A nanobody against a Micromonospora flavin reductase, edit by edit

The target is a flavin reductase from Micromonospora, and the sequence used here may be only one domain of it.

Target sequence: MTDGAERPGVRADEHAPTTPGWNCGSCGEEWPCATKRGRLLAEYGGDRAMLSVYLGSCLAAATEDLRTAPVMSLQDRFIGWIPRRR

Starting nanobody, the first baseline: QVQLQESGGGLVQAGGSLRLSCAASGYAVSDLGVGWYRQAPGKEREFVAAIWRDGRTLYADSVKGRFTISRDNAKNTVYLQMNSLKPEDTAVYYCAAVIPPVSPERYWGQGTQVTVSS

Structure prediction before any mutation:
Amino acid sequence: MTDGAERPGVRADEHAPTTPGWNCGSCGEEWPCATKRGRLLAEYGGDRAMLSVYLGSCLAAATEDLRTAPVMSLQDRFIGWIPRRR
Amino acid sequence: QVQLQESGGGLVQAGGSLRLSCAASGYAVSDLGVGWYRQAPGKEREFVAAIWRDGRTLYADSVKGRFTISRDNAKNTVYLQMNSLKPEDTAVYYCAAVIPPVSPERYWGQGTQVTVSS
Repeated sequence: MTDGAERPGVRADEHAPTTPGWNCGSCGEEWPCATKRGRLLAEYGGDRAMLSVYLGSCLAAATEDLRTAPVMSLQDRFIGWIPRRR
Repeated sequence: QVQLQESGGGLVQAGGSLRLSCAASGYAVSDLGVGWYRQAPGKEREFVAAIWRDGRTLYADSVKGRFTISRDNAKNTVYLQMNSLKPEDTAVYYCAAVIPPVSPERYWGQGTQVTVSS
């Protein structure tokens, strides 16, 4: 009972994005924030392709919401920070 | 929630072809990022191919030029066309979907077996 009360939607420490503004719901920075980036890398480990699937899908949605942002800026923000396989 | 059902696996001779299907329900596939993964016995699951919401694609080096991912929004299905199959392509193939921006949680299908004999 009490454990479920903390999180009726977005969890306070999840660092999940708000929409349509795409700011971090926990810290208020542009999403993905530094905390979320670190957690995503830790969760996915060396599986950069899987991380790109998630963030690329977020980028597609964000491009529709943030129509005034340059596409290259959004690509860098969502995807460009991910270490790439060579 | 989104549910994924893979189909199209089977036994095929080396050099042959198969087309896998990943049928989505609960969400329009056009709102998803979808990937194919495979896992051979005793090995780690590995990425095969993905298609983003905007239609861009990515392939593992080991399958480039042989496999093609595509999407049919009317059928709510993602396909993996596998050509020039090799015995090392033998694995259980899984599709996975993410639902931006809800969470990084990946929703997996049950898998379909592909066996390539020489």

Every structure and every binding outcome described here comes out of a computer model; none of it has been measured at the bench.

Is the effect of R53F + L58T + P100D + R106V on affinity positive, negative, or null? The first two edits sit in the binder's CDR2, the others in its CDR3.

Prediction: Negative, by a wide margin, so the baseline stays as it is. In the baseline, Leu58 rests on the target's Ala49, Pro100 on its Ser57 and Arg106 on its Tyr44, while Arg53 only grazes Ser57. With all four changed, the model no longer settles on a placement it trusts. A likely contributor is the loss of greasy surface, since Thr58 and Asp100 are both more polar than what they replace, but the edits came together and can't be ranked.

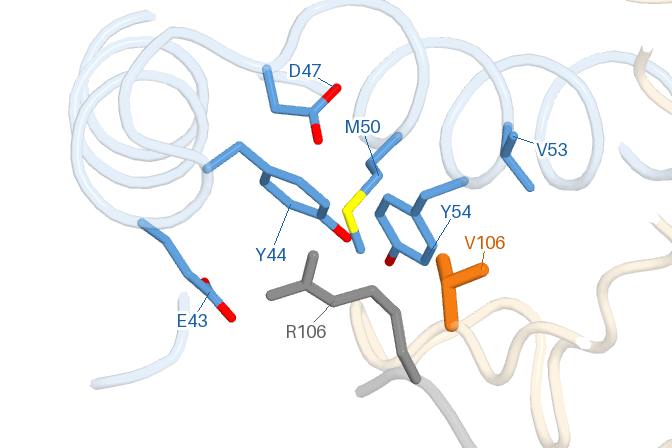
Close-up of R106V, with the old side chain in gray, the new one in orange and target residues Glu43, Tyr44, Asp47, Met50, Val53 and Tyr54 in blue. The close-ups each come from a single predicted structure, whose polar contacts are dashed; the text follows the consensus of the predictions, so the two can differ.

Say what G33A does to the interaction with the target. Position 33 is in the binder's CDR1.

Prediction: Nothing notable; the interaction holds, and the baseline keeps Gly33. The glycine lies at the edge of the target's Val53. Alanine adds one methyl group and lightly touches Met50, Val53 and Ser57. Nearby, the binder's Trp52 stops packing on the target's Ser52 and its side chain hydrogen-bonds to the backbone of Val53 instead. One contact is traded for another, which may be why the result is flat.

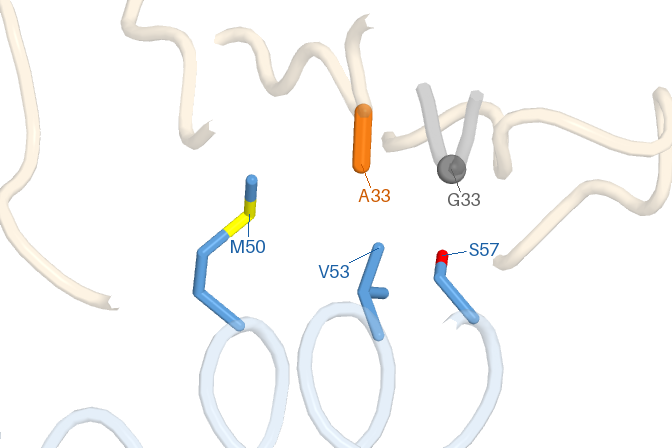
Close-up of G33A, with target residues Met50, Val53 and Ser57.

Would A50W + R53H + P104M + R106W be a gain or a loss for binding to the target? Two edits fall in CDR2 and two in CDR3.

Prediction: A loss, and the baseline is kept. The contacts look busy: Trp50 packs on the target's Val53, His53 on Ala60, Met104 on Leu40, Tyr44 and Tyr54, and Trp106 on Met50 and Val53. What disappears is the backbone hydrogen bond from position 104 to Tyr44, and Arg106's packing on that same tyrosine. Bulk may not make up for those losses, though the variant can't say which edit costs the most.

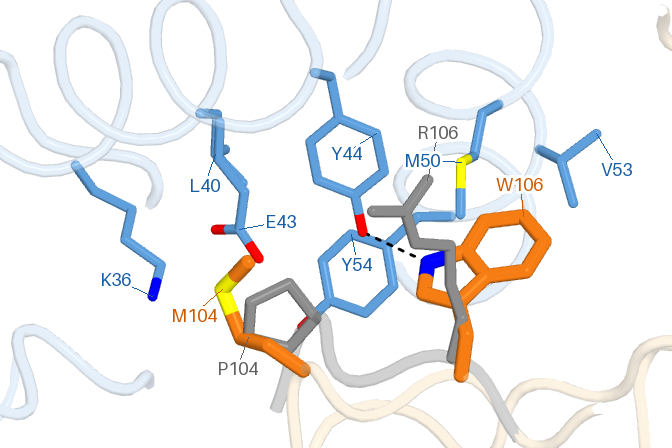
Close-up of P104M and R106W, with target residues Lys36, Leu40, Glu43, Tyr44, Met50, Val53 and Tyr54.

Is P104R something I'd regret ordering, binding-wise? It is a single edit in CDR3.

Prediction: Probably; binding gets worse, and the baseline stands. Pro104 packs on the target's Leu40 and Tyr54, and its backbone hydrogen-bonds to Tyr44. With arginine there, the model finds no placement it is sure of, so none of these contacts can be counted on. A plausible reason is that a charged side chain is a poor match for greasy Leu40.

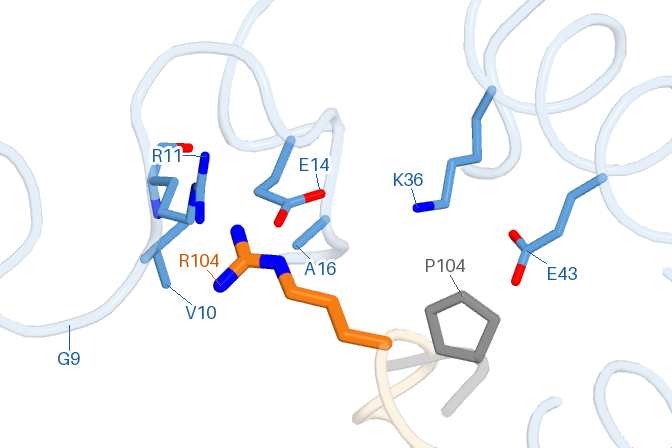
Close-up of P104R, the variant laid onto the earlier design's pose, with target residues Gly9, Val10, Arg11, Glu14, Ala16, Lys36 and Glu43.

Is the effect of P101Y on affinity positive, negative, or null? The edit is in CDR3.

Prediction: Negative, so Pro101 remains in the baseline. This proline packs on the target's Trp22. Tyrosine is aromatic too and might seem a natural partner for tryptophan, yet the modelled complex loses its definition. Perhaps the larger, more flexible side chain doesn't suit a spot that compact, rigid proline fills.

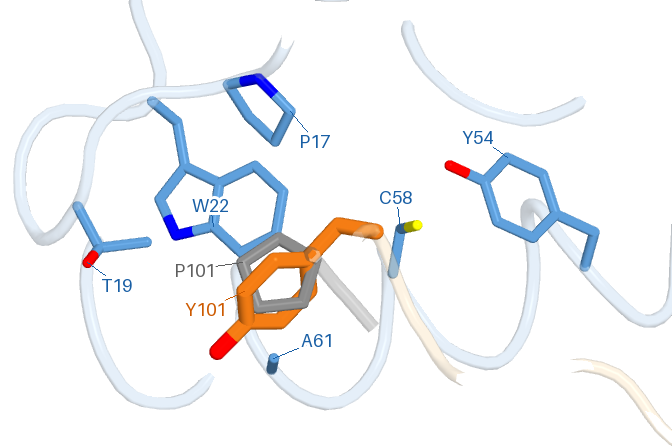
Close-up of P101Y, with target residues Pro17, Thr19, Trp22, Tyr54, Cys58 and Ala61.

Say what G33D does to the interaction with the target. This is the CDR1 position where alanine has already been tried.

Prediction: It loosens the interaction severely, and the baseline is unchanged. Gly33 sits lightly against the target's Val53. Aspartate brings a negative charge to that greasy neighbor, and the model can't place the complex with any assurance. Since alanine was tolerated here, the charge is a reasonable suspect, along with the extra size.

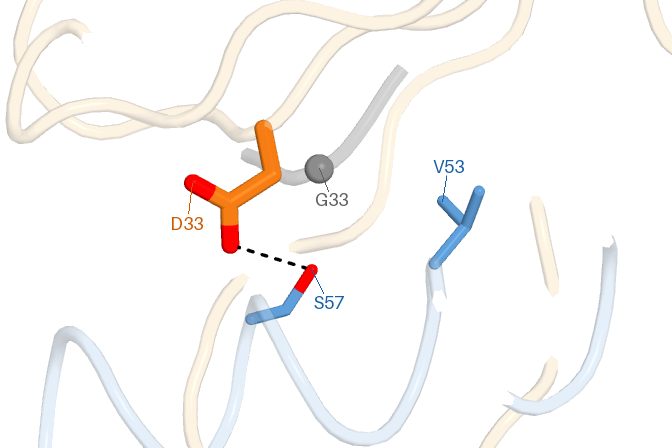
Close-up of G33D, with target residues Val53 and Ser57.

Would L32Q be a gain or a loss for binding to the target? Leu32 is in CDR1, next door to Gly33.

Prediction: A loss, and a large one; the baseline keeps its leucine. Leu32 has no lasting contact with the target, so no lost contact accounts for the drop. With glutamine, the model is unsure how the two proteins meet at all. One possibility is that leucine supports the shape of the loop from within the binder, a job ill suited to a polar side chain.

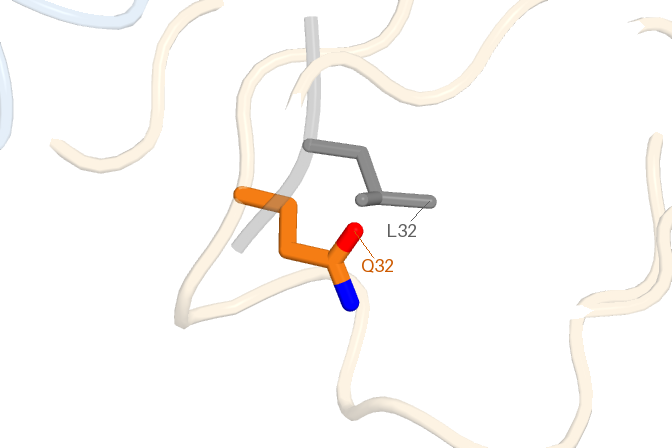
Close-up of L32Q, where no target residue lies close enough to be drawn.

Is P101L something I'd regret ordering, binding-wise? The CDR3 proline that meets the target's Trp22 now becomes leucine.

Prediction: Probably; binding gets worse, and the baseline is retained. On contacts alone this is a surprise, because Leu101 still packs on Trp22 and adds the target's Cys58 and Ala61. Elsewhere, the binder's Trp52 lets go of the target's Ser52. The loss of proline's rigidity could be part of the cost, which would also fit the tyrosine result at this position.

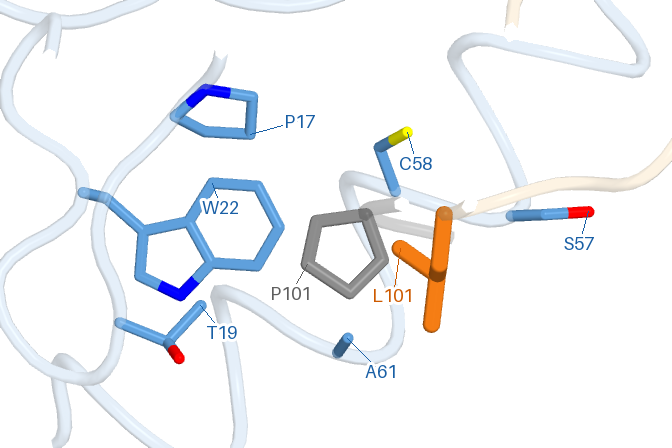
Close-up of P101L, with target residues Pro17, Thr19, Trp22, Ser57, Cys58 and Ala61.

Is the effect of L32V + V98A + P100I + S103Y on affinity positive, negative, or null? One edit is in CDR1 and three are in CDR3.

Prediction: Negative, and strongly so; the baseline doesn't move. Before the edits, Val98 packs on the target's Tyr54, Pro100 packs on Ser57, Ser103 grazes Tyr54, and Leu32 has no steady target contact. Afterward, none of the four has a reliable position. Trimming Val98 to alanine leaves less surface for Tyr54, which may contribute, but nothing here separates the four edits.

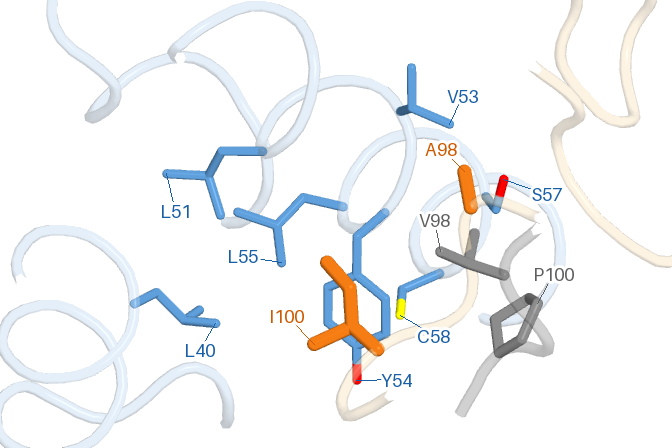
Close-up of V98A and P100I, the variant laid onto the earlier design's pose, with target residues Leu40, Leu51, Val53, Tyr54, Leu55, Ser57 and Cys58.

Say what L32I does to the interaction with the target. It is a gentle swap in CDR1, from one greasy side chain to another of the same size.

Prediction: It loosens the interaction, though less drastically than glutamine did, and Leu32 stays in the baseline. Neither leucine nor isoleucine has a steady contact with the target, so the contacts don't explain the result. Isoleucine branches closer to the backbone, and that difference in shape may disturb the binder's own loop.

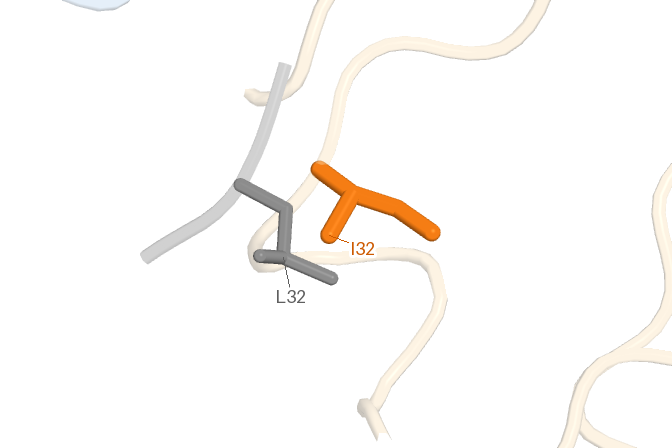
Close-up of L32I, where no target residue lies close enough to be drawn.

Would S103G be a gain or a loss for binding to the target? Ser103 is in CDR3, just before Pro104.

Prediction: Neither one, so the baseline keeps its serine. Both serine and glycine only brush the target's Tyr54, and the neighboring Pro104 picks up packing on Tyr44. Removing such a small side chain from a marginal contact would be expected to change little.

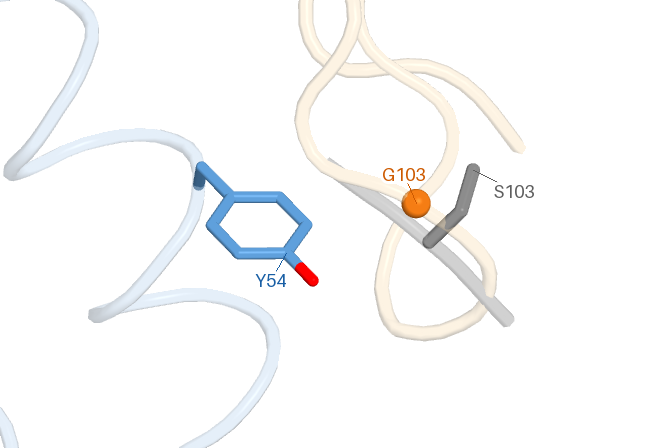
Close-up of S103G, with target residue Tyr54.

Is L32I + G33A + R56N + P101I something I'd regret ordering, binding-wise? The edits span CDR1, CDR2 and CDR3.

Prediction: Probably; binding gets much worse, and the baseline holds. Pro101's packing on the target's Trp22 is the main contact at stake, since Gly33 only touches Val53 and neither Leu32 nor Arg56 has a steady target contact. The model has no firm placement for the new complex. L32I was unfavorable alone and G33A was neutral, so replacing the rigid proline may add to the damage, but R56N and P101I are never separated here.

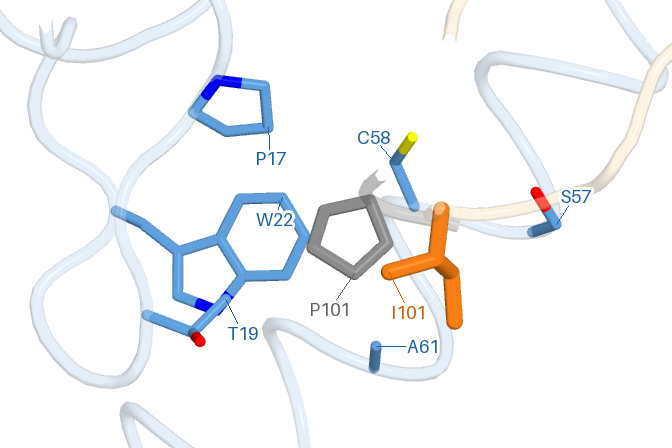
Close-up of P101I, with target residues Pro17, Thr19, Trp22, Ser57, Cys58 and Ala61.

Is the effect of W52F on affinity positive, negative, or null? The edit is in CDR2 and trades a large aromatic side chain for a smaller one.

Prediction: Positive, and this variant becomes the new baseline. Trp52 packs on the target's Ser52 and Gly56; Phe52 keeps both and adds Val53. Next to it, the backbone of the binder's Arg53 gains a hydrogen bond to Ser57, and the binder's Asp54 packs on Ala60. The smaller ring may simply fit better among such small target residues.

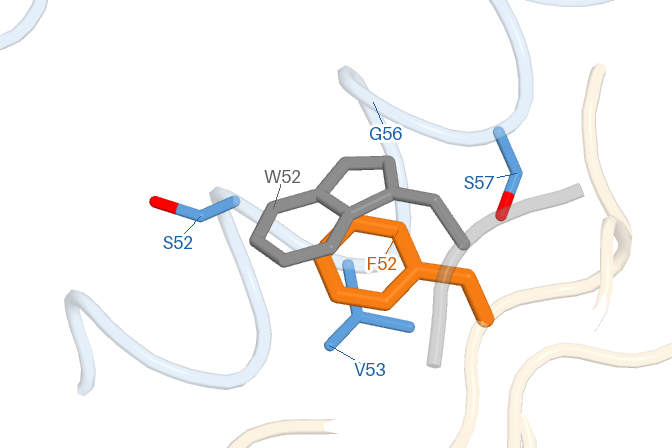
Close-up of W52F, with target residues Ser52, Val53, Gly56 and Ser57.

Say what G33Y does to the interaction with the target. The baseline now carries Phe52, and Gly33 touches both Met50 and Val53 of the target.

Prediction: It loosens the interaction badly, so the baseline with Phe52 and Gly33 carries on. Once tyrosine is in place, the model can't commit to a way of docking the two proteins. The likely problem is size, because a large ring needs room where glycine had no side chain at all.

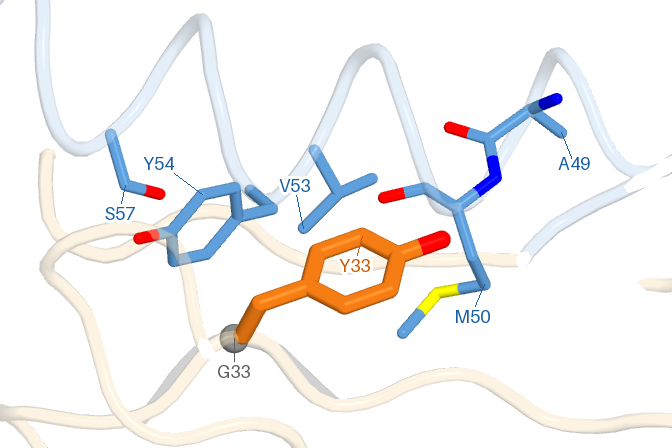
Close-up of G33Y, the variant laid onto the earlier design's pose, with target residues Ala49, Met50, Val53, Tyr54 and Ser57.

Would G33A be a gain or a loss for binding to the target, now that Phe52 is the neighbor instead of Trp52?

Prediction: A gain this time, and Ala33 joins Phe52 in the baseline. Alanine again lightly touches the target's Met50, Val53 and Ser57. Around it, the binder's Ala50 now packs on Val53 and Pro104 on Lys36, while Phe52 gives up Ser52. The same edit was neutral beside Trp52, so its value seems to depend on its surroundings, perhaps because the smaller phenylalanine leaves the methyl group more room.

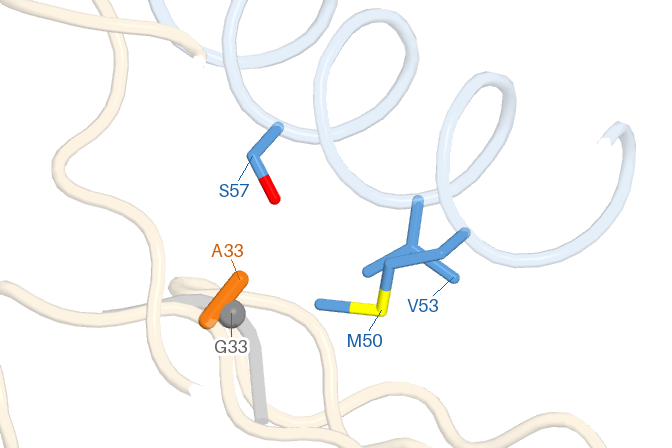
Close-up of G33A, with target residues Met50, Val53 and Ser57.

Is R53V + V98T + P104Y + E105R something I'd regret ordering, binding-wise? One edit is in CDR2 and three are in CDR3.

Prediction: No, it improves binding, and all four edits enter the baseline. Val53 keeps the backbone hydrogen bond to the target's Ser57 and now packs on it. Thr98 gives up Met50 but hydrogen-bonds to Tyr44 and still packs on Tyr54. Tyr104 holds Lys36, Leu40 and Tyr54, adds Arg39 and Glu43, and keeps its backbone hydrogen bond to Tyr44. Residue 105 only skims Glu43 in either form, yet the unchanged Arg106 gains a salt bridge with Glu43. Removing the negative charge of Glu105 near that acidic residue may help, but the gain belongs to the set.

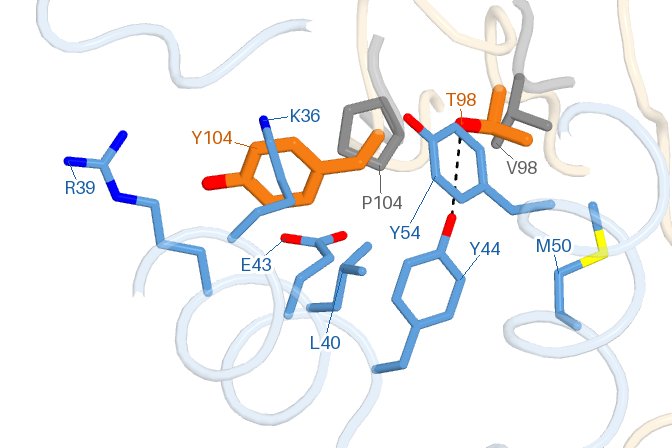
Close-up of P104Y and V98T, with target residues Lys36, Arg39, Leu40, Glu43, Tyr44, Met50 and Tyr54.

Is the effect of R105Y on affinity positive, negative, or null? It alters the CDR3 arginine that has just entered the baseline.

Prediction: Negative, and heavily, so Arg105 stays. Tyr105 makes more contact than arginine did, packing on the target's Ala5 and Glu43. But the whole docking pose shifts: Thr98 loses its hydrogen bond to Tyr44 and its packing on Tyr54, and Arg106 loses its salt bridge with Glu43. Giving up a positive charge near acidic Glu43 may be part of the reason.

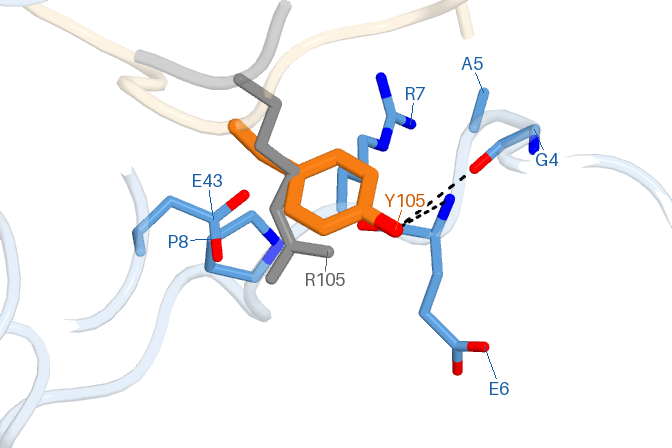
Close-up of R105Y, with target residues Gly4, Ala5, Glu6, Arg7, Pro8 and Glu43.

That was the last variant. The overall best is the baseline carrying G33A + R53V + W52F + V98T + P104Y + E105R, which is predicted to bind far better than the starting nanobody, in a pose the model holds with confidence.

Final design: QVQLQESGGGLVQAGGSLRLSCAASGYAVSDLAVGWYRQAPGKEREFVAAIFVDGRTLYADSVKGRFTISRDNAKNTVYLQMNSLKPEDTAVYYCAATIPPVSYRRYWGQGTQVTVSS

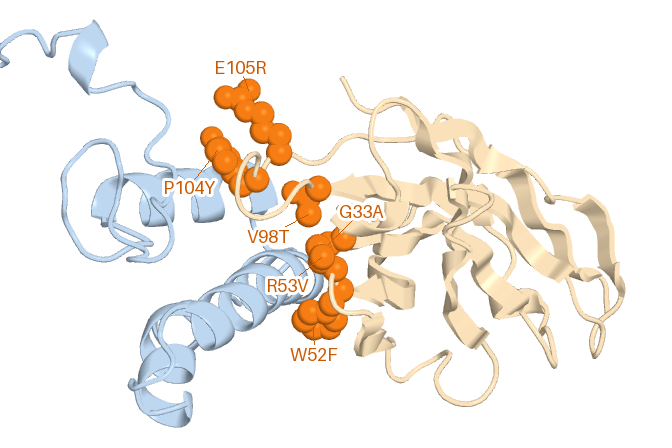
The whole final complex, with the target in pale blue, the binder in pale orange and the side chains that differ from the start as orange spheres.

What does this target want from a binder? The predictions favor small, mostly greasy side chains against the stretch from Ala49 to Ser57. In the final model, the binder's Phe47 and Leu58 pack on Ala49, while Ala50, Phe52 and Leu58 meet Val53. At position 52, phenylalanine is preferred to tryptophan. At position 33, alanine is the best choice tried, though only alongside Phe52, and a charge or a large ring there is best avoided.

CDR3 has a more mixed job. Position 101 favors proline, which packs on the target's Pro17 and Trp22; leucine and tyrosine each lower the predicted binding, even though leucine keeps the Trp22 contact. Position 104 appears to suit a broad aromatic side chain lying across Lys36, Leu40 and Tyr54, with its backbone bonded to Tyr44. Arginine alone is unfavorable there, while tyrosine's benefit was seen only in company. Thr98, which bonds to Tyr44, and Val53, which packs on Ser57, carry the same caveat.

The target's acidic Glu43 and Asp47 call for positive charge. Arg106 forms salt bridges with both in the final model, and both variants that replaced it did worse, though always with other edits. Arginine is also favored over tyrosine at 105. Finally, Leu32 is worth leaving alone: it has no steady contact with the target, yet both single replacements are predicted to weaken binding. Added contacts are not enough by themselves, as P101L and R105Y show; the predictions favor edits that keep the rest of the interface in place.